Scientist: The site on this tail assembly chaperone mixes oily helical surfaces with polar side chains and loops. How does a minibinder cover the hydrophobic parts without stranding polar groups away from water?

The target is MSTKKNKTDKFEEFRSRAMKIAEKSGQKSKSTVTDEPFILGEEYGFEPPIEIDKPVYTDRLALMQATQRQDVVSCLKIFFKADFPRFLSVMNTTGDDAELITLGISQAIFEHFYGIDVDQFDGGFPMLSI

The starting binder is SLSVEEIKELLIKNFKKYRDFIRGQTEDEKFKELLDNLYEEGKDFVEKDLASYTDPREVRIKGFLFYLRFISPKIAIDAGLTAEQYEYIVKNN

A model of the two together, with the target as the first chain:
């Protein structure tokens, strides 16, 4: 049976290097603005509710590329994971404004995790912020 | 409901708000320059690329697609990347 000391940070050297760089450049270390999942509940037709978890490291890398390309579908695949087909199934039932609703949902997910506020939705992407 | 011109004004206002918000989360001068350039691109996009559109919903959709470009540097800054590391990761055509 292997015994390990729990206090050893195996990445301490690399964290220390990064902190020195961040201190000299003035960059502030920051995570998402919340750890809570984004939830699409049964009121929208998702039974059971879809829970989108806080993005992990590999998701964040993929999101950097997808958002730079304005690739909404890739962003949604990254967020929804195994629930993506179920999300599409529900959107197929919503009629002519499904694309606009989908854009609004994607915007709400980004606001939830990355803190760009919106004041309200207006049938799609909420553009009003005072 | 808002006119196309009102939506265009709000787009530019929101691009500036996003630029200012994200700019305040870094002291990396190259990231600040990248964000300032992105804001200027957003103003040009609204002024030139959206100039002929008359459908408010189409203008809002295209505005949202441009907004996606602001999220990418936000994620990079939150991860502690330098601007050079960010540009390397997102380099594409």

Colleague: Its third helix lies along the target's helices, flanked by contacts from its first and fourth. All the structures and binding effects here come from computation, not measurement.

Scientist: The first step makes L68→E, R69→V and K74→R in binder helix 3. What happens?

Colleague: Predicted binding is much weaker, with no reliable pose. L68 originally rests against target T67, Q70 and F110, R69 against Q70, and K74 against Y114. Burying glutamate could be costly, but this step cannot separate the changes.

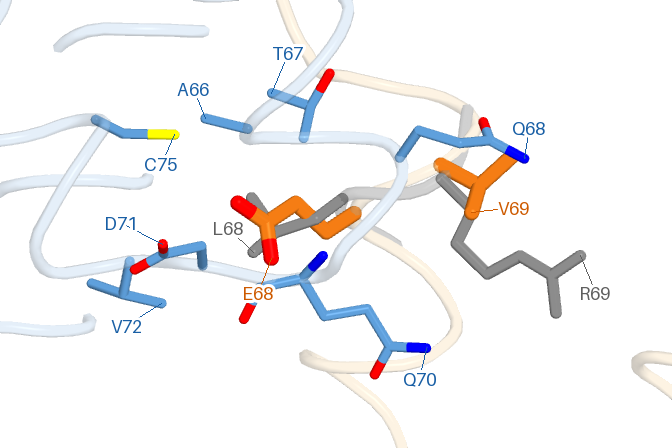
L68→E and R69→V overlaid on the earlier pose near target T67, Q70 and V72, with old side chains gray, new ones orange and target residues blue. Dashes in these pictures mark polar contacts in a single prediction; the text goes by what most predictions agree on, which may be fewer bonds.

Scientist: What about E27→D in a loop, R69→E in helix 3 and I89→V in helix 4?

Colleague: They are predicted to be highly damaging, and no dependable pose emerges. In the starting design, E27 and I89 make backbone hydrogen bonds to target G26 and Q65, and I89 covers target M64. Shortened side chains or the charge reversal beside target Q70 could be responsible.

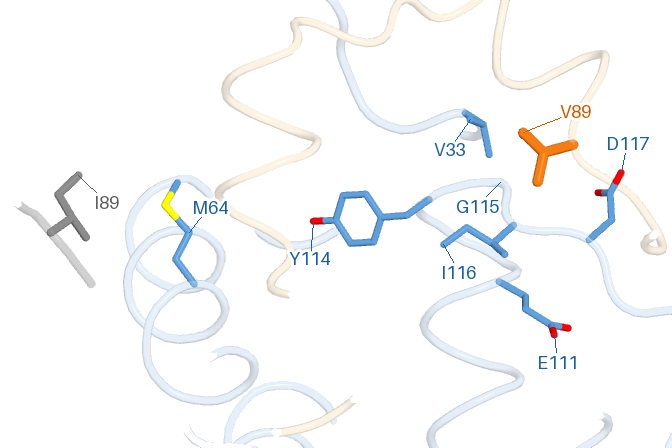
I89→V overlaid on the earlier pose, with target M64 and Y114.

Scientist: And S72→Q alone, in helix 3?

Colleague: It is expected to reduce affinity sharply. Serine fits against target M64 and Q68 and hydrogen-bonds to the M64 backbone. Glutamine yields no trustworthy pose, probably because it is too long for that space.

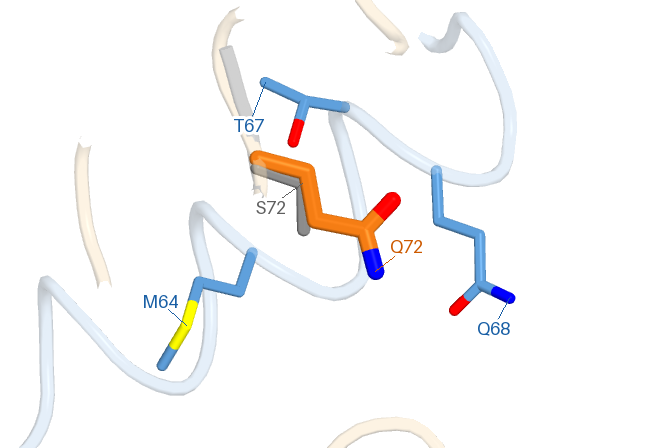
S72→Q with target M64, T67 and Q68.

Scientist: How does L10→E in helix 1 fare?

Colleague: It is predicted to be beneficial and becomes the running best. Leucine has no consistent target contact, and glutamate only grazes target Q120. Elsewhere, binder L65 gains a backbone hydrogen bond to target Q70 and S72 settles against T67, while F64 leaves F125. Glutamate may suit this exposed edge, though its own contact explains little.

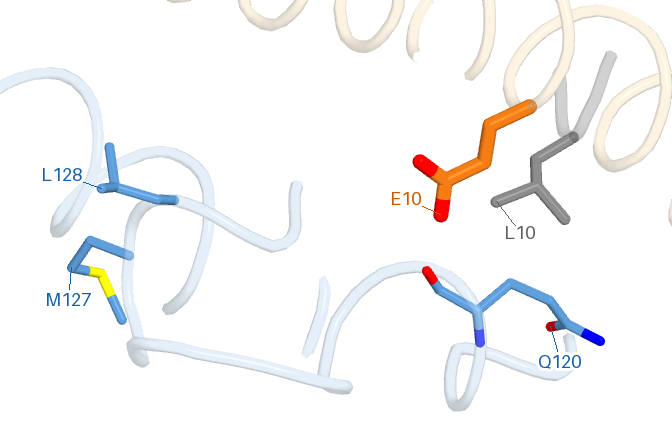
L10→E with target Q120, M127 and L128.

Scientist: With E10 kept, what does R60→Q in binder helix 3 do?

Colleague: The change is predicted to be neutral and is not kept. Arginine hydrogen-bonds to the backbone of target S129, and glutamine to that of M127. Both lie against L128, suggesting that this loop accepts either hydrogen-bond donor.

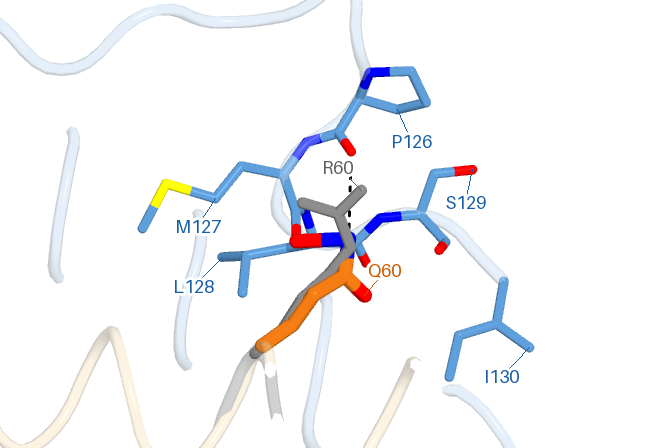
R60→Q beside target M127, L128 and S129.

Scientist: And F66→M in the same helix?

Colleague: That is predicted to be very harmful, leaving the pose unresolved. F66 merely brushes target Q70, so its interface contacts don't explain the loss.

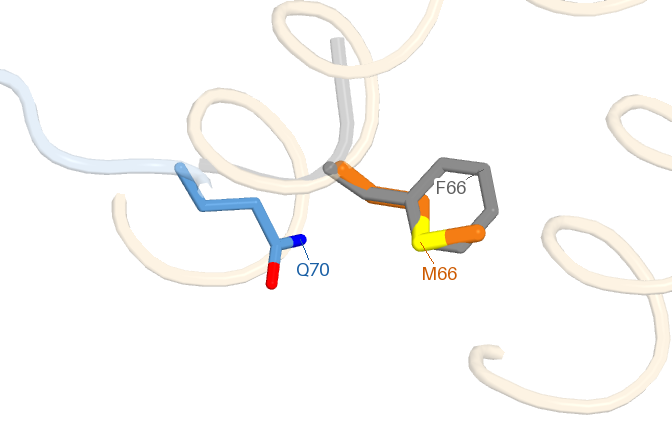
F66→M overlaid on the earlier pose near target Q70.

Scientist: What if L68→E is made by itself?

Colleague: Predicted binding is far weaker, with no convincing pose. Leucine nestles among target T67, Q70, V72 and F110, where a carboxylate would presumably shed water without finding a countercharge. This change alone could account for the first step's result.

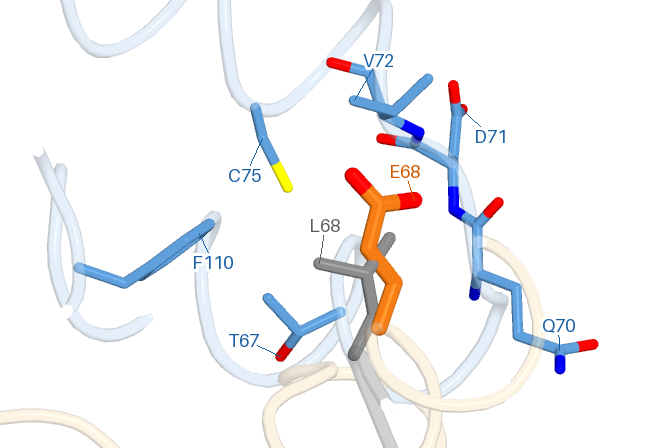
L68→E overlaid on the earlier pose among target T67, Q70, V72 and F110.

Scientist: Next come F66→L, R69→V and A79→T, all in helix 3.

Colleague: Together they are expected to enhance affinity, and all enter the running best. Binder positions 66 and 69 keep their contacts with target Q70. Where alanine only skims target S29 and K30, threonine meets Y57 and M64 and hydrogen-bonds to target R60. The pose shifts, bringing binder K17 onto target F121. Threonine's methyl and hydroxyl plausibly suit that mixed patch, but no change can be credited individually.

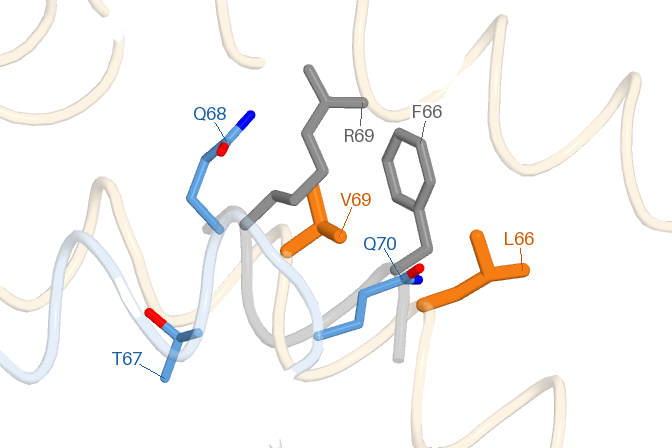
R69→V and F66→L near target T67, Q68 and Q70.

Scientist: What follows from I75→L and A76→F in helix 3, with V90→A in helix 4?

Colleague: The combination is predicted to be severely deleterious. All three original residues touch target M64, and I75 also reaches target R60, L63 and Y114. The binder moves, and none of the replacements holds a lasting contact. The fit around M64 seems to depend on shape as well as hydrophobicity.

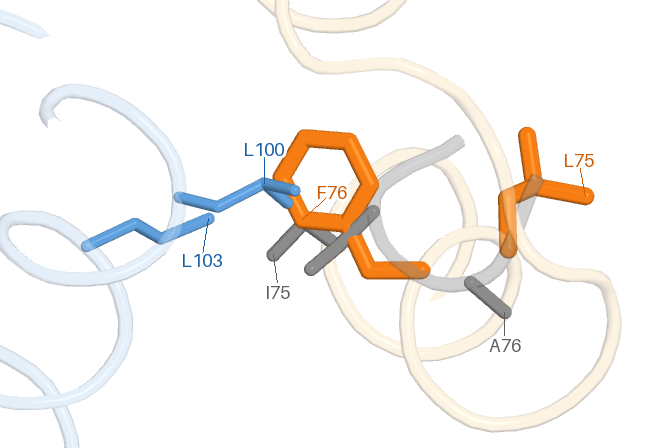
I75→L and A76→F near target L100 and L103, with the old binder overlaid on the new pose.

Scientist: How about I7→Y and N14→V in helix 1, plus F64→K in helix 3?

Colleague: Affinity is expected to fall steeply, and no pose is credible. In the running best, I7 has no regular target partner, N14 touches target P126, and F64 spans target L103, S106, Q107 and M127. Swapping that broad ring for a charge is a plausible cause, though not an isolated one.

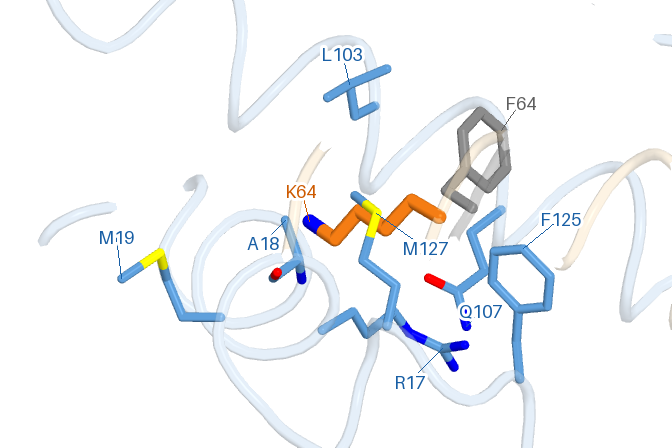
F64→K overlaid on the earlier pose near target L103, Q107 and M127.

Scientist: And F31→H in helix 2?

Colleague: It is predicted to be strongly damaging. Neither residue steadily touches the target, yet the pose moves and binder A76 and T79 lose target M64. Perhaps phenylalanine supports the binder's fold in a way the more polar histidine cannot.

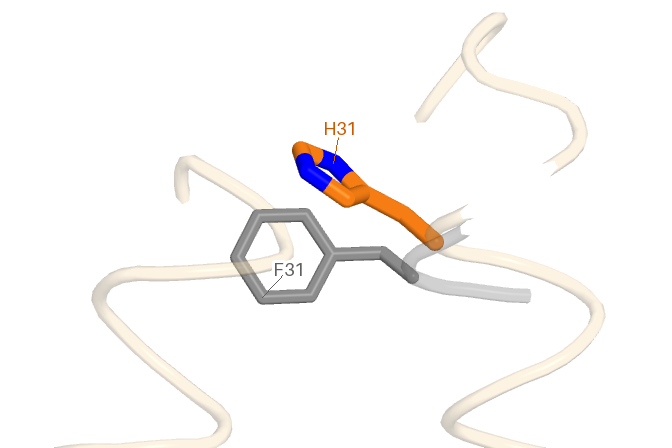
F31→H, with the old binder overlaid on the new pose and no target residue close enough to draw.

Scientist: What do R60→A, Y67→R and I71→A do in binder helix 3?

Colleague: Predicted binding weakens greatly. A60 forfeits the hydrogen bond to target S129. Y67 and I71 both cover target F110, but in the shifted pose R67 lies against F121 and F125, and A71 just grazes I116. Uncovering F110 may contribute to the loss.

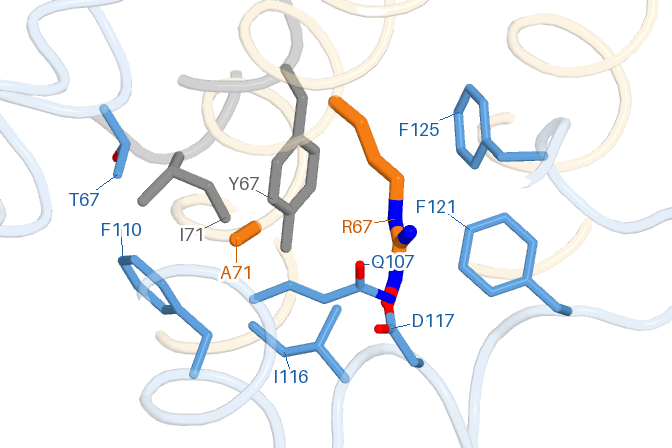
Y67→R and I71→A with target F110, I116, F121 and F125.

Scientist: And I71→M alone?

Colleague: It is predicted to be tolerated, without displacing the running best. Methionine keeps isoleucine's contact with target F110, so either hydrophobic shape apparently serves. A new hydrogen bond from binder N93 to target R69 brings no clear gain.

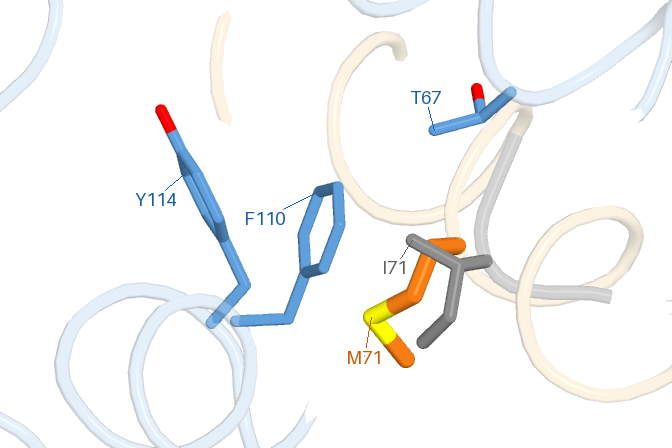
I71→M with target T67, F110 and Y114.

Scientist: What does restoring the binder's arginine with V69→R do?

Colleague: Predicted binding is about the same, so valine stays. Both touch target Q70, and arginine also reaches Q68. This suggests the earlier three-change gain owes little to valine.

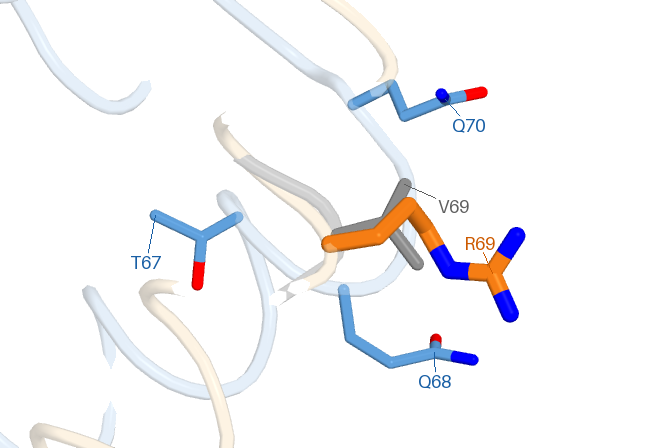
V69→R beside target T67, Q68 and Q70.

Scientist: Now take L11→A in helix 1, Y67→Q in helix 3 and L81→R in a loop.

Colleague: That set is predicted to be very harmful. Binder position 11 has no stable target contact either way, and R81 still touches target M64. Q67 gives up tyrosine's contacts with target F110 and F125, scarcely reaching Q107 as the pose shifts. Losing the ring may matter, although both steps that replace Y67 include other changes.

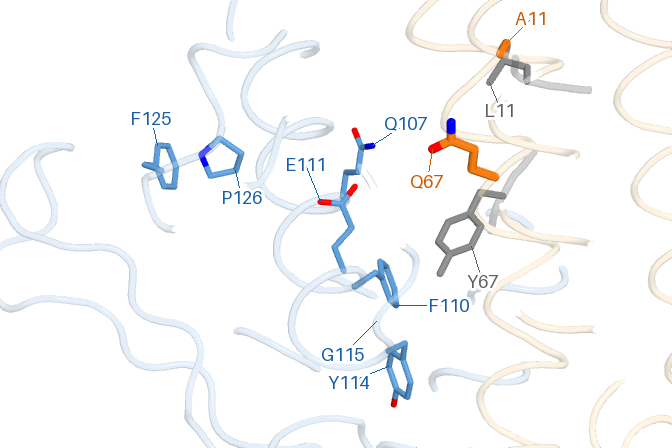
Y67→Q and L11→A with target Q107, F110 and F125.

Scientist: What about F45→L in helix 2?

Colleague: It is predicted to be harmless, and the running best stands. Neither side chain holds a target contact. Binder Y67 gains target I116 while K17 loses F121, and leucine presumably preserves enough of the binder's own packing.

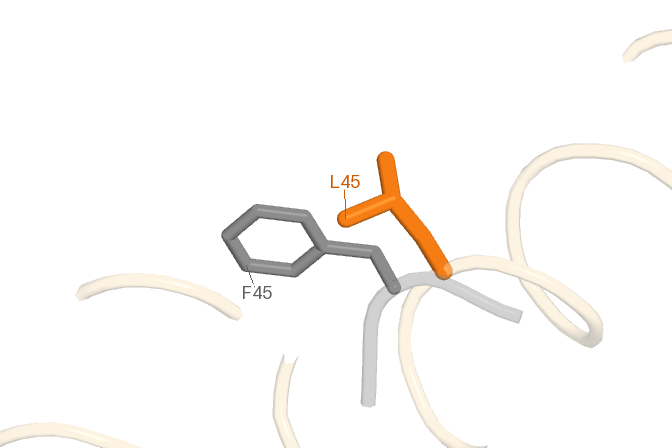
F45→L, with no target residue close enough to draw.

Scientist: And R57→V, I61→M and F64→K in binder helix 3?

Colleague: Predicted binding is weaker. The pose shifts, V57 hardly reaches arginine's partner, target L100, and position 61 moves from target L103 to E99. K64 retains target L103 and Q107 but loses S106 and M127. Lysine can evidently sit here in the model, but probably covers this surface less well than phenylalanine.

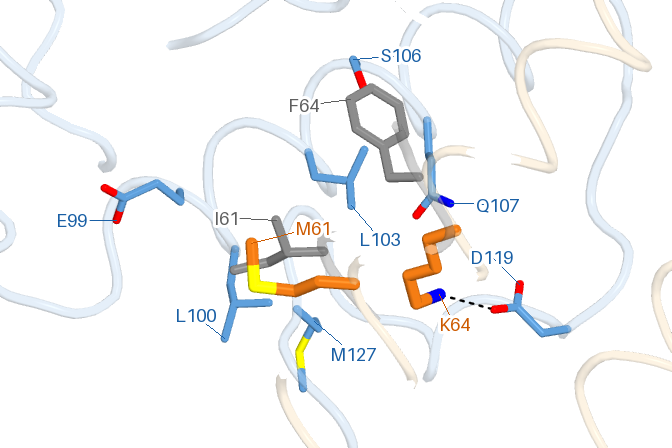
F64→K and I61→M with target E99, L103, Q107 and M127.

Scientist: Which design is best overall?

Colleague: The one carrying L10→E, F66→L, R69→V and A79→T, whose predicted binding is stronger than the starting binder's.

Its sequence is SLSVEEIKEELIKNFKKYRDFIRGQTEDEKFKELLDNLYEEGKDFVEKDLASYTDPREVRIKGFLLYLVFISPKIAIDTGLTAEQYEYIVKNN

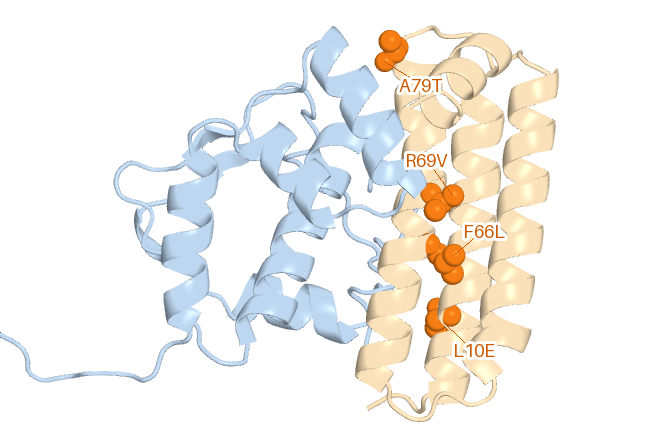
The whole final complex, with the target pale blue, the binder pale orange and side chains that differ from the start as orange spheres.

Scientist: So what does this target want from a binder?

Colleague: The predictions favor a hydrophobic face on helix 3. Binder L68 and isoleucine or methionine at 71 cover target F110. Less directly, the combined changes support aromatic rings at binder 64 and 67, over target L103 and F125, and a close fit of I75, A76 and V90 around target M64. Binder position 72 favors a small residue such as serine.

At the edges, the predictions favor glutamate at binder 10, arginine or glutamine at 60, and possibly threonine at 79, while 69 accepts valine or arginine. They argue against glutamate at 68, glutamine at 72, methionine at 66 and probably lysine at 64, and against histidine at 31, even though that position lies away from the target.